The starting design is an antibody Fv modelled against a DUF1772 domain-containing protein from Pleosporales, where it sits across a patch of helices and loops. All structures and outcomes here are computed: the verdicts express the predicted quality of the interface, and none has been tested experimentally.

Target sequence: MPPLTTHAPPKLLAKQWFQAYEFAPAYVGPMILLGASSNALLAYFTSSPSSVLARGLYVVAAGAMASVVPYTMLYMEPGVNGAGKCKVQGLLREDGFLLKVKGKGKVTEWDSASEEARRWAETVDMKVIVQTWARTNAWRYVISGVAMVVSAAATVLV

Starting design: VH: EVQLVESGPGLVKPSETLSLTCTVSRFSDSVPIVTWIRQPPGKGLEWIGGINRKGDALYSSWAKSRVTISVDTSKNQFSLKLSSVTAADTAVYYCARVRASKRSKRWYIDLWGQGTLVTVSS VL: DIQMTQSPSSLSASVGDRVTITCQSIKSIDDDGLGWYQQKPGKAPKLLIYEASTLQSGVPSRFSGSGSGTDFTLTISSLQPEDFATYYCAGEDDYYLSFTFGQGTKVEIK

Predicted complex (target, then binder):
Amino acid sequence: MPPLTTHAPPKLLAKQWFQAYEFAPAYVGPMILLGASSNALLAYFTSSPSSVLARGLYVVAAGAMASVVPYTMLYMEPGVNGAGKCKVQGLLREDGFLLKVKGKGKVTEWDSASEEARRWAETVDMKVIVQTWARTNAWRYVISGVAMVVSAAATVLV
Amino acid sequence: EVQLVESGPGLVKPSETLSLTCTVSRFSDSVPIVTWIRQPPGKGLEWIGGINRKGDALYSSWAKSRVTISVDTSKNQFSLKLSSVTAADTAVYYCARVRASKRSKRWYIDLWGQGTLVTVSS
Amino acid sequence: DIQMTQSPSSLSASVGDRVTITCQSIKSIDDDGLGWYQQKPGKAPKLLIYEASTLQSGVPSRFSGSGSGTDFTLTISSLQPEDFATYYCAGEDDYYLSFTFGQGTKVEIK
């Protein structure tokens, strides 16, 4: 079935995307922590000379899981996530939407968009931004899946 | 048809907290954001901050440390609290409605309350 | 924060005169995020113009706004007795709720 986002009015789509954006840390963070720490511990406790390859694969899996953090913070946040926040503000200003700020800080602490992302947000519909977000977010799943396969391979070799 | 009315004490002692209330006659989608502006006697307008109906507030650079803006939707009221006041805080305080243009999405202040004078004096 | 400078700080004019007030910002204001407000003594301000040049409903056509970027102008084509007041420009950030007022221009009877 197509996502409801393909047929939603722009304002509804903006609200739905922002809600998903705000909630994502609640499950992505714990998964990264568990995946990275588990594989790091397995690498640490795999010390047999015949297990050098398995230890290396656990290190690779831990590194892959940990790499989701810089992918999110350095690639997604200034790019599609920043553009999404800019577009949400533009679409929902008439309704009094204000970006959430930490404490009494300025909204700029929440504004992560690069200049390119900001200009892109001005020129495209919310639908395009959500579709781009879905593709870039899918890479976080791909990275996690690769890490799981590598970890499983290491376990088989032990 | 929508009206904003400021209320609160006209006199506040130095170092105390100034507390004002803005009552909105019709608290609806036609009032998306309320903002506070002040004007010292004989001087210009100074923006303090604003708040939406959900309670998300933003402040001017000087106001962050001393000002708290809040909303009570059940009473159609917006509140301003300014802590540690001095004589420099003597001003007429306005609450006002902020809207966004449909074309440019720019904010503008289209409806002002009558204002209330607050004097800070011993 | 956007910083706004109005000039002149005051002026004297006669009924029927053409009056021009200028407002200059240090930073360029995207999408003409500038408004003009009129305040009479003892009264609250009133919106005249938003988006630099769009006239608010109910405002006489003798008021007009122009300019873009860093330089903006309010013009009163033929001054009327009810136009003697103080005028303020206000700049707005298009992504955040933030306003900065100019210091005001008082228009007095000559």

Numbering is sequential along each chain. Target Leu98 is surrounded by heavy-chain Ile33, Asn52 and Leu58 and light-chain Leu97. Target Arg93 forms a salt bridge with light-chain Glu92, and target Glu94 with heavy-chain Lys105. Each mutant is built on and compared with the current lead, initially this design.

What does heavy-chain Lys105Asp do? Besides pairing with target Glu94, the lysine hydrogen-bonds through its backbone to target Arg93.

Prediction: The mutant underperforms in silico and cannot be placed reliably. The likely cause is that a salt bridge gives way to two neighbouring negative charges.

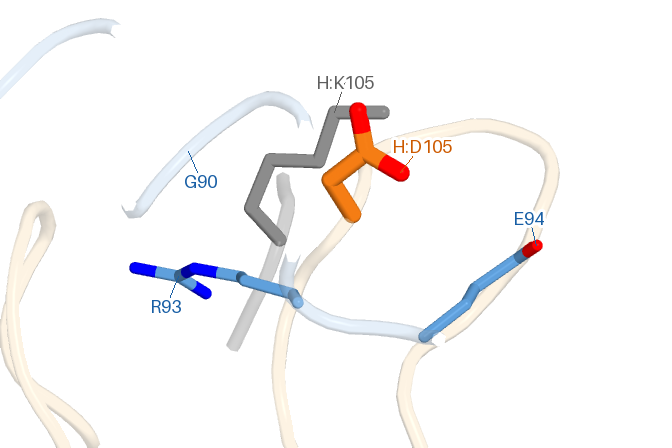
Heavy-chain Lys105Asp beside target Arg93 and Glu94, with the old side chain gray, the new one orange and target residues blue. Dashes in these pictures mark polar contacts in a single prediction; the description keeps to bonds found in a majority of the models.

Heavy-chain Pro32 only grazes target Glu94, Asp95 and Gly96. How does Pro32Tyr fare?

Prediction: It is expected to hurt. No dependable pose emerges, but a bulky ring may suit this acidic turn poorly.

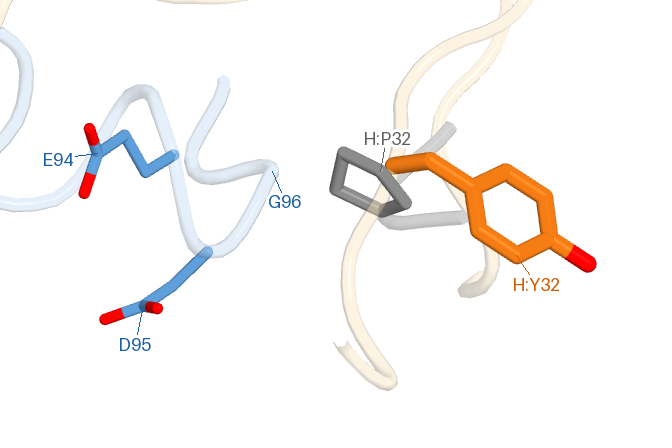
Heavy-chain Pro32Tyr with target Glu94, Asp95 and Gly96.

What about heavy-chain Asp56Tyr with light-chain Tyr95Leu + Tyr96Phe? Asp56 brushes target Leu98, Tyr95 rests on target Cys86 and Arg118, and Tyr96 on target Val107 and Asp111.

Prediction: The predicted effect is negative, and the pose is uncertain. Losing the ring at light-chain 95 may cost packing, though that substitution is not isolated.

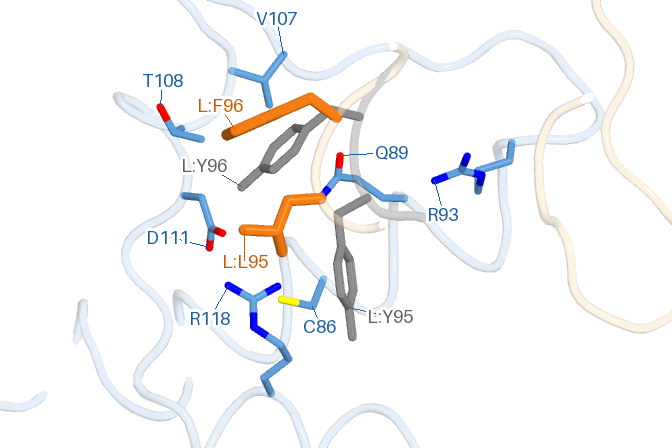
Light-chain Tyr95Leu + Tyr96Phe near target Cys86, Val107, Asp111 and Arg118.

And heavy-chain Asp56Tyr alone, at the edge of target Leu98?

Prediction: It is predicted to be harmless, but brings no gain and is not kept. The tyrosine lies against target Leu98, Lys100 and Glu109. This suggests that the previous loss involves the light-chain substitutions.

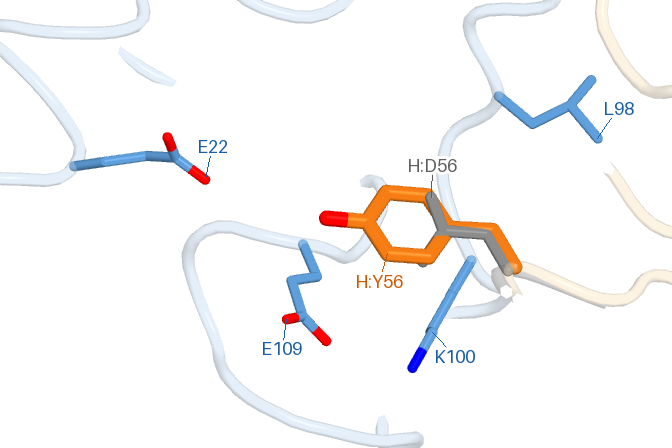
Heavy-chain Asp56Tyr with target Leu98, Lys100 and Glu109.

Light-chain Leu97 leans on target Leu98. What follows from Leu97Trp?

Prediction: It is predicted to diminish binding. The new contacts are unresolved, but tryptophan is probably too large for a spot where two leucines meet.

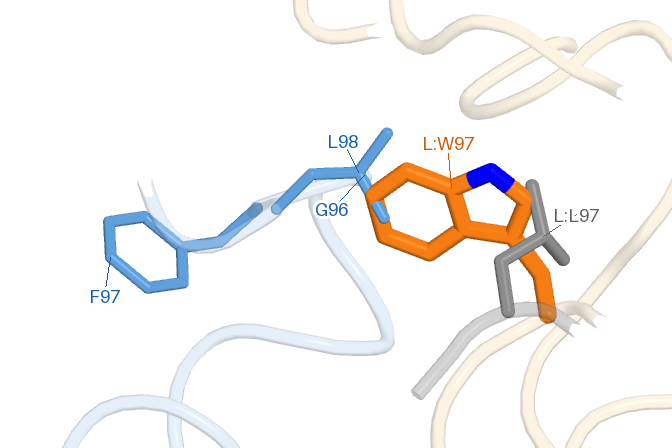
Light-chain Leu97Trp beside target Gly96, Phe97 and Leu98.

What happens with heavy-chain Asp56Pro + Leu58Pro and light-chain Tyr96Arg? Asp56 skims target Leu98, Leu58 contacts target Leu98 and Val101, and Tyr96 meets target Val107 and Asp111.

Prediction: The combination underperforms in silico, with no settled placement. Two prolines could distort the heavy-chain loop, and the lost aromatic ring may also matter.

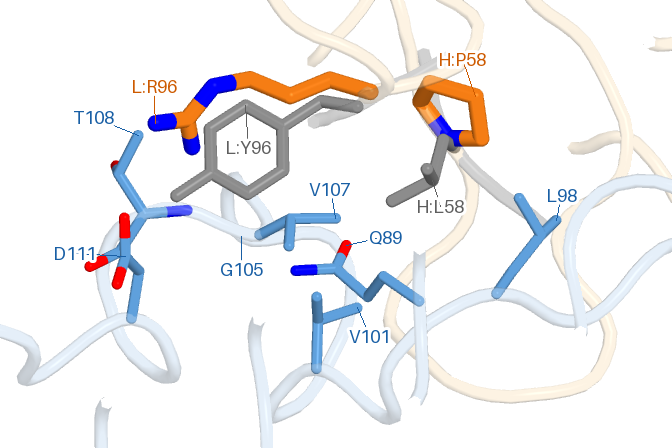
Light-chain Tyr96Arg and heavy-chain Leu58Pro near target Leu98, Val101, Val107 and Asp111.

How does heavy-chain Asn52Ala + Tyr59Glu + Ser101Tyr compare? Asn52 hydrogen-bonds to the backbone of target Gly96 and touches target Leu98, while the other two make no lasting contact.

Prediction: The set is predicted to be harmful and yields no trustworthy pose. Alanine's side chain cannot supply that hydrogen bond, making it the likeliest culprit.

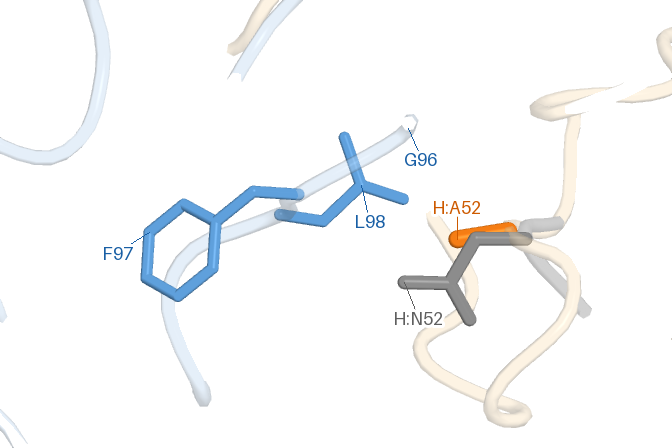
Heavy-chain Asn52Ala with target Gly96, Phe97 and Leu98.

What does heavy-chain Pro32Lys do where proline scarcely reaches target Glu94, Asp95 and Gly96?

Prediction: It outperforms in silico and becomes the current lead. The lysine hydrogen-bonds to the backbone of target Glu94 and lies against target Asp95. A flexible, positive side chain plausibly suits this acidic turn better than proline or tyrosine.

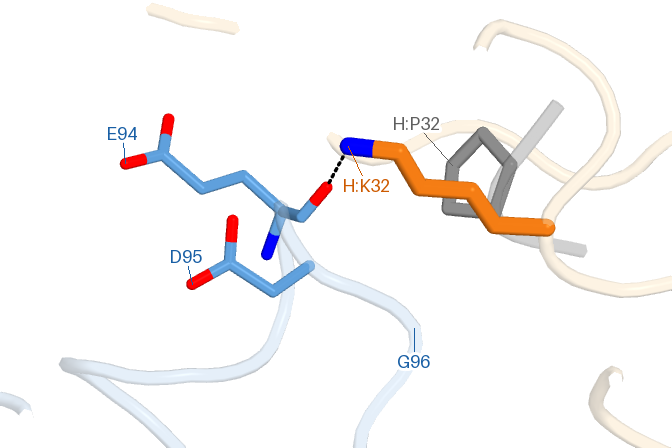
Heavy-chain Pro32Lys beside target Glu94, Asp95 and Gly96.

What of heavy-chain Ile51Phe with light-chain Tyr95Pro? Ile51 hardly meets target Leu98, whereas Tyr95 now contacts target Cys86, Trp110 and Arg118, hydrogen-bonding to the last.

Prediction: The pair is expected to hurt badly. No reliable arrangement is found, but proline removes a well-connected ring and constrains the backbone, which may explain the drop.

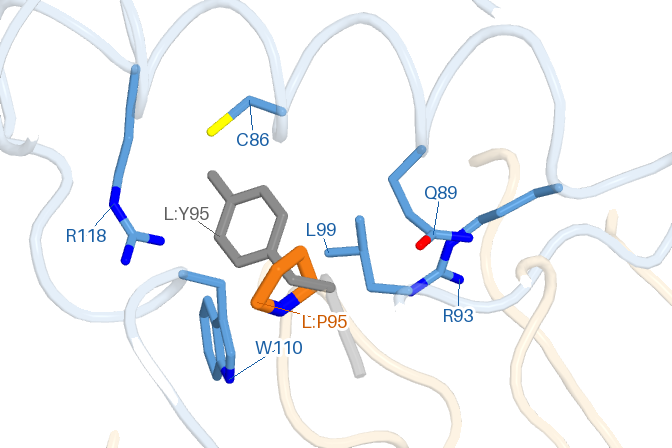
Light-chain Tyr95Pro near target Cys86, Trp110 and Arg118.

Heavy-chain Lys32 engages target Glu94 and Asp95, and light-chain Leu97 touches target Leu98. What comes of heavy-chain Lys32His with light-chain Leu97Trp?

Prediction: The predicted effect is strongly negative, leaving the pose undetermined. The tryptophan is already unfavourable alone, and the shorter, mostly neutral histidine may forfeit what lysine adds.

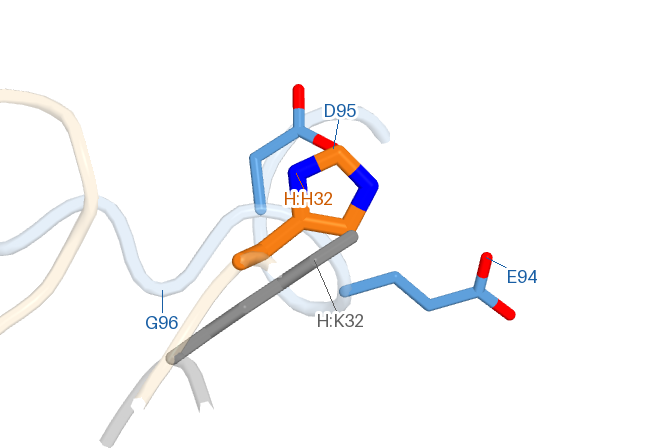
Heavy-chain Lys32His with target Glu94, Asp95 and Gly96.

How does heavy-chain Asn52Lys + Leu58Ser fare? Both original residues flank target Leu98, and Asn52 also bonds to the backbone of target Gly96.

Prediction: It is predicted to diminish binding sharply. Without a credible pose the cause is uncertain, but the pair probably disrupts both that hydrogen bond and the cover over target Leu98.

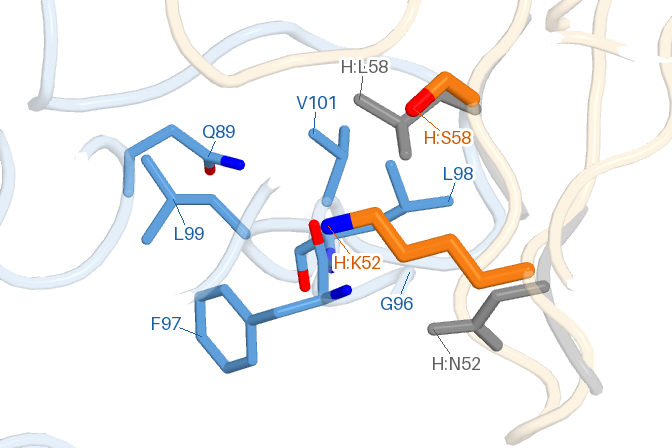
Heavy-chain Asn52Lys + Leu58Ser around target Gly96, Leu98 and Leu99.

What about heavy-chain Leu58Gln with light-chain Tyr95Trp + Tyr96Phe? Leu58 touches target Leu98, Tyr95 engages target Cys86, Trp110 and Arg118, and Tyr96 rests on target Val107.

Prediction: This mutant outperforms by a wide margin in silico and becomes the current lead. Heavy-chain Gln58 contacts target Leu98 and Trp110 and hydrogen-bonds to target Gln89 and the Leu99 backbone. Light-chain Trp95 spreads over target Cys86, Lys87, Gly90, Ala121 and Glu122, its backbone bonding to target Arg93. Light-chain Phe96 settles among target Lys85, Cys86, Gln89, Trp110 and Asp111. Broader aromatic packing and new hydrogen bonds probably both contribute, though no single substitution can be credited.

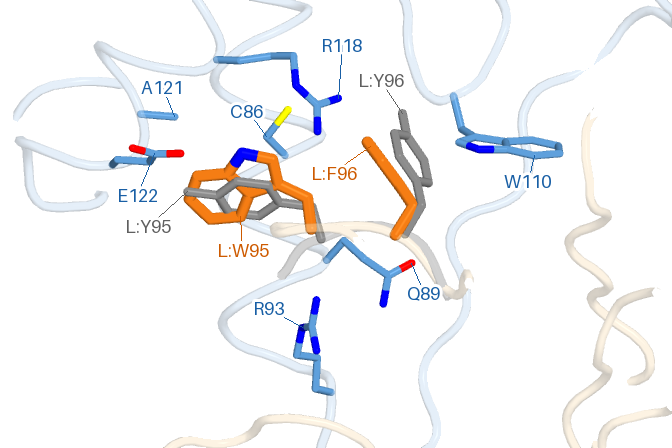
Light-chain Tyr95Trp + Tyr96Phe with target Cys86, Gln89, Trp110, Ala121 and Glu122.

Heavy-chain Ile33 contacts target Gly96 and Leu98, and light-chain Leu97 shares the latter. What does heavy-chain Ile33Val with light-chain Leu97Glu do?

Prediction: It is predicted to be very harmful. The glutamate hydrogen-bonds to target Gln89 and the Leu99 backbone, but the binder shifts. Heavy-chain Val33 and Gln58 are out of contact with target Leu98, and Gln58 loses its bond to target Gln89. The new polar contacts apparently cannot repay those losses.

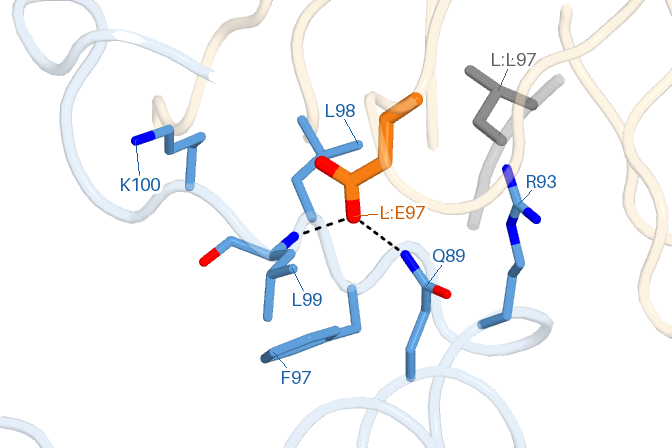
Light-chain Leu97Glu near target Gln89, Leu98 and Leu99.

What happens with heavy-chain Tyr59Glu and light-chain Asp94Gln? Tyr59 just brushes target Trp110. Asp94 bonds through its backbone to target Arg93 and sits near the similarly charged target Glu122.

Prediction: The pair is predicted to boost binding and is carried forward. Light-chain Gln94 keeps the backbone bond and rests against target Glu122, while heavy-chain Glu59 stays peripheral. Relief of charge repulsion is the likely reason, although neither substitution is tested alone.

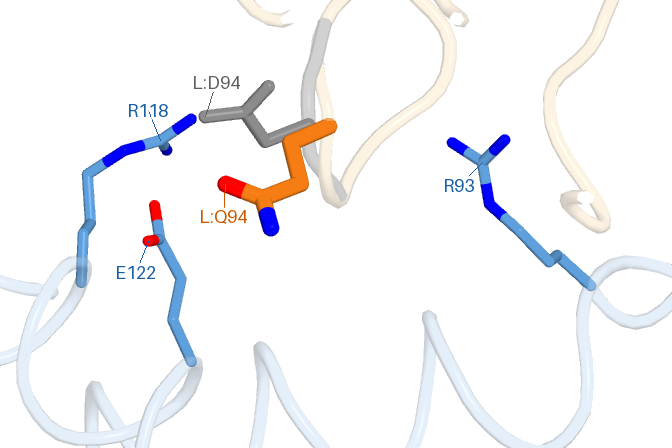
Light-chain Asp94Gln beside target Arg93, Arg118 and Glu122.

How does heavy-chain Asp56Ala with light-chain Phe96Pro compare? Asp56 now lies against target Leu98, and Phe96 against target Lys85, Cys86, Gln89, Trp110 and Asp111.

Prediction: It underperforms severely in silico. The alanine touches target Leu98 and Lys100, but the proline holds no steady contact, and heavy-chain Gln58 lets go of target Gln89 and Trp110. Emptying the aromatic site probably does most of the damage.

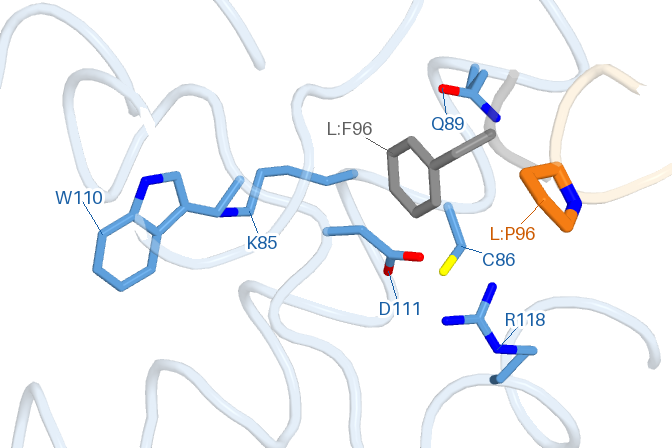
Light-chain Phe96Pro with target Lys85, Cys86, Gln89, Trp110 and Asp111.

What of heavy-chain Asp56Phe with light-chain Leu97Gly, replacing two residues that contact target Leu98?

Prediction: The pair is expected to hurt greatly, and no clear pose results. Since heavy-chain 56 tolerates tyrosine in the starting design, suspicion falls on glycine, which strips away a hydrophobic side chain.

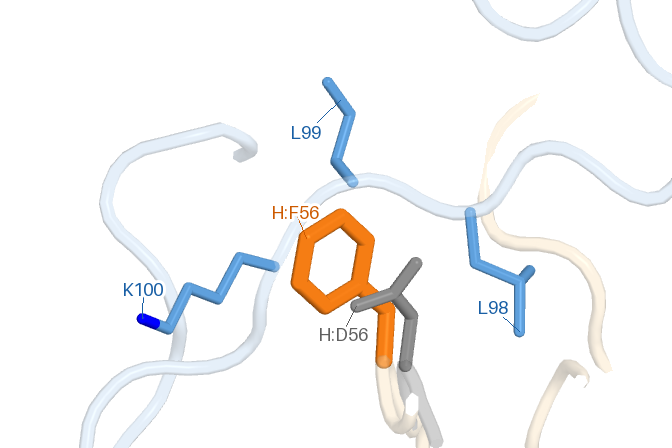
Heavy-chain Asp56Phe near target Leu98, Leu99 and Lys100.

Heavy-chain Asp29 has no consistent contact with the target. What does Asp29Gly do?

Prediction: The predicted effect is neutral, and the current lead stays. Glycine makes no steady contact either, which presumably explains why little changes.

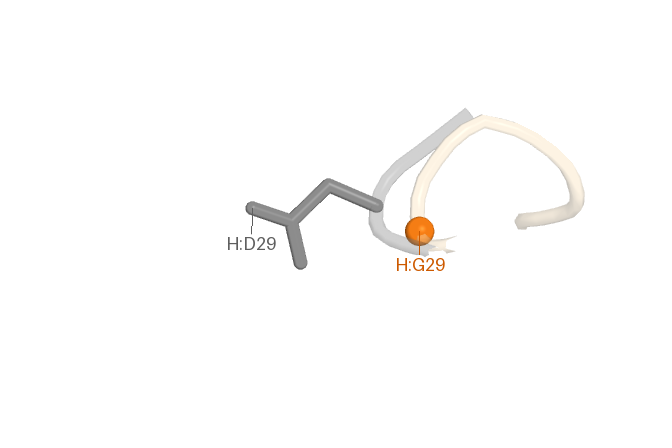
Heavy-chain Asp29Gly, with no target residue near enough to draw.

The best design overall carries heavy-chain Pro32Lys + Leu58Gln + Tyr59Glu and light-chain Asp94Gln + Tyr95Trp + Tyr96Phe. It far outperforms the start in silico, although confidence in its modelled interface is only moderate.

Final design: VH: EVQLVESGPGLVKPSETLSLTCTVSRFSDSVKIVTWIRQPPGKGLEWIGGINRKGDAQESSWAKSRVTISVDTSKNQFSLKLSSVTAADTAVYYCARVRASKRSKRWYIDLWGQGTLVTVSS VL: DIQMTQSPSSLSASVGDRVTITCQSIKSIDDDGLGWYQQKPGKAPKLLIYEASTLQSGVPSRFSGSGSGTDFTLTISSLQPEDFATYYCAGEDQWFLSFTFGQGTKVEIK

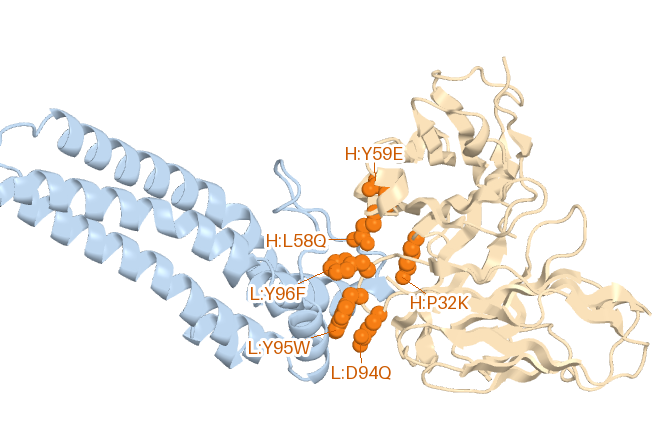
The final complex, with the target pale blue, the binder pale orange and side chains that differ from the start as orange spheres.

The predictions favor a binder that encloses target Leu98 with medium-sized hydrophobic residues, heavy-chain Ile33 and light-chain Leu97, while the amides of heavy-chain Asn52 and Gln58 hydrogen-bond to the nearby target backbone. They also favor aromatic rings against the target's helices, with light-chain Trp95 and Phe96 doing best in company with heavy-chain Gln58.

Charges are best matched locally: lysines at heavy-chain 32 and 105 by target Glu94, light-chain Glu92 and Asp93 opposite target Arg93 and Arg118, and probably a neutral residue at light-chain 94 beside target Glu122. The predictions argue against an acid at heavy-chain 105, tyrosine at heavy-chain 32 and tryptophan at light-chain 97. On the weaker evidence of combined substitutions, they also discourage replacing heavy-chain Asn52, putting glycine or glutamate at light-chain 97, and introducing proline into the contacting loops.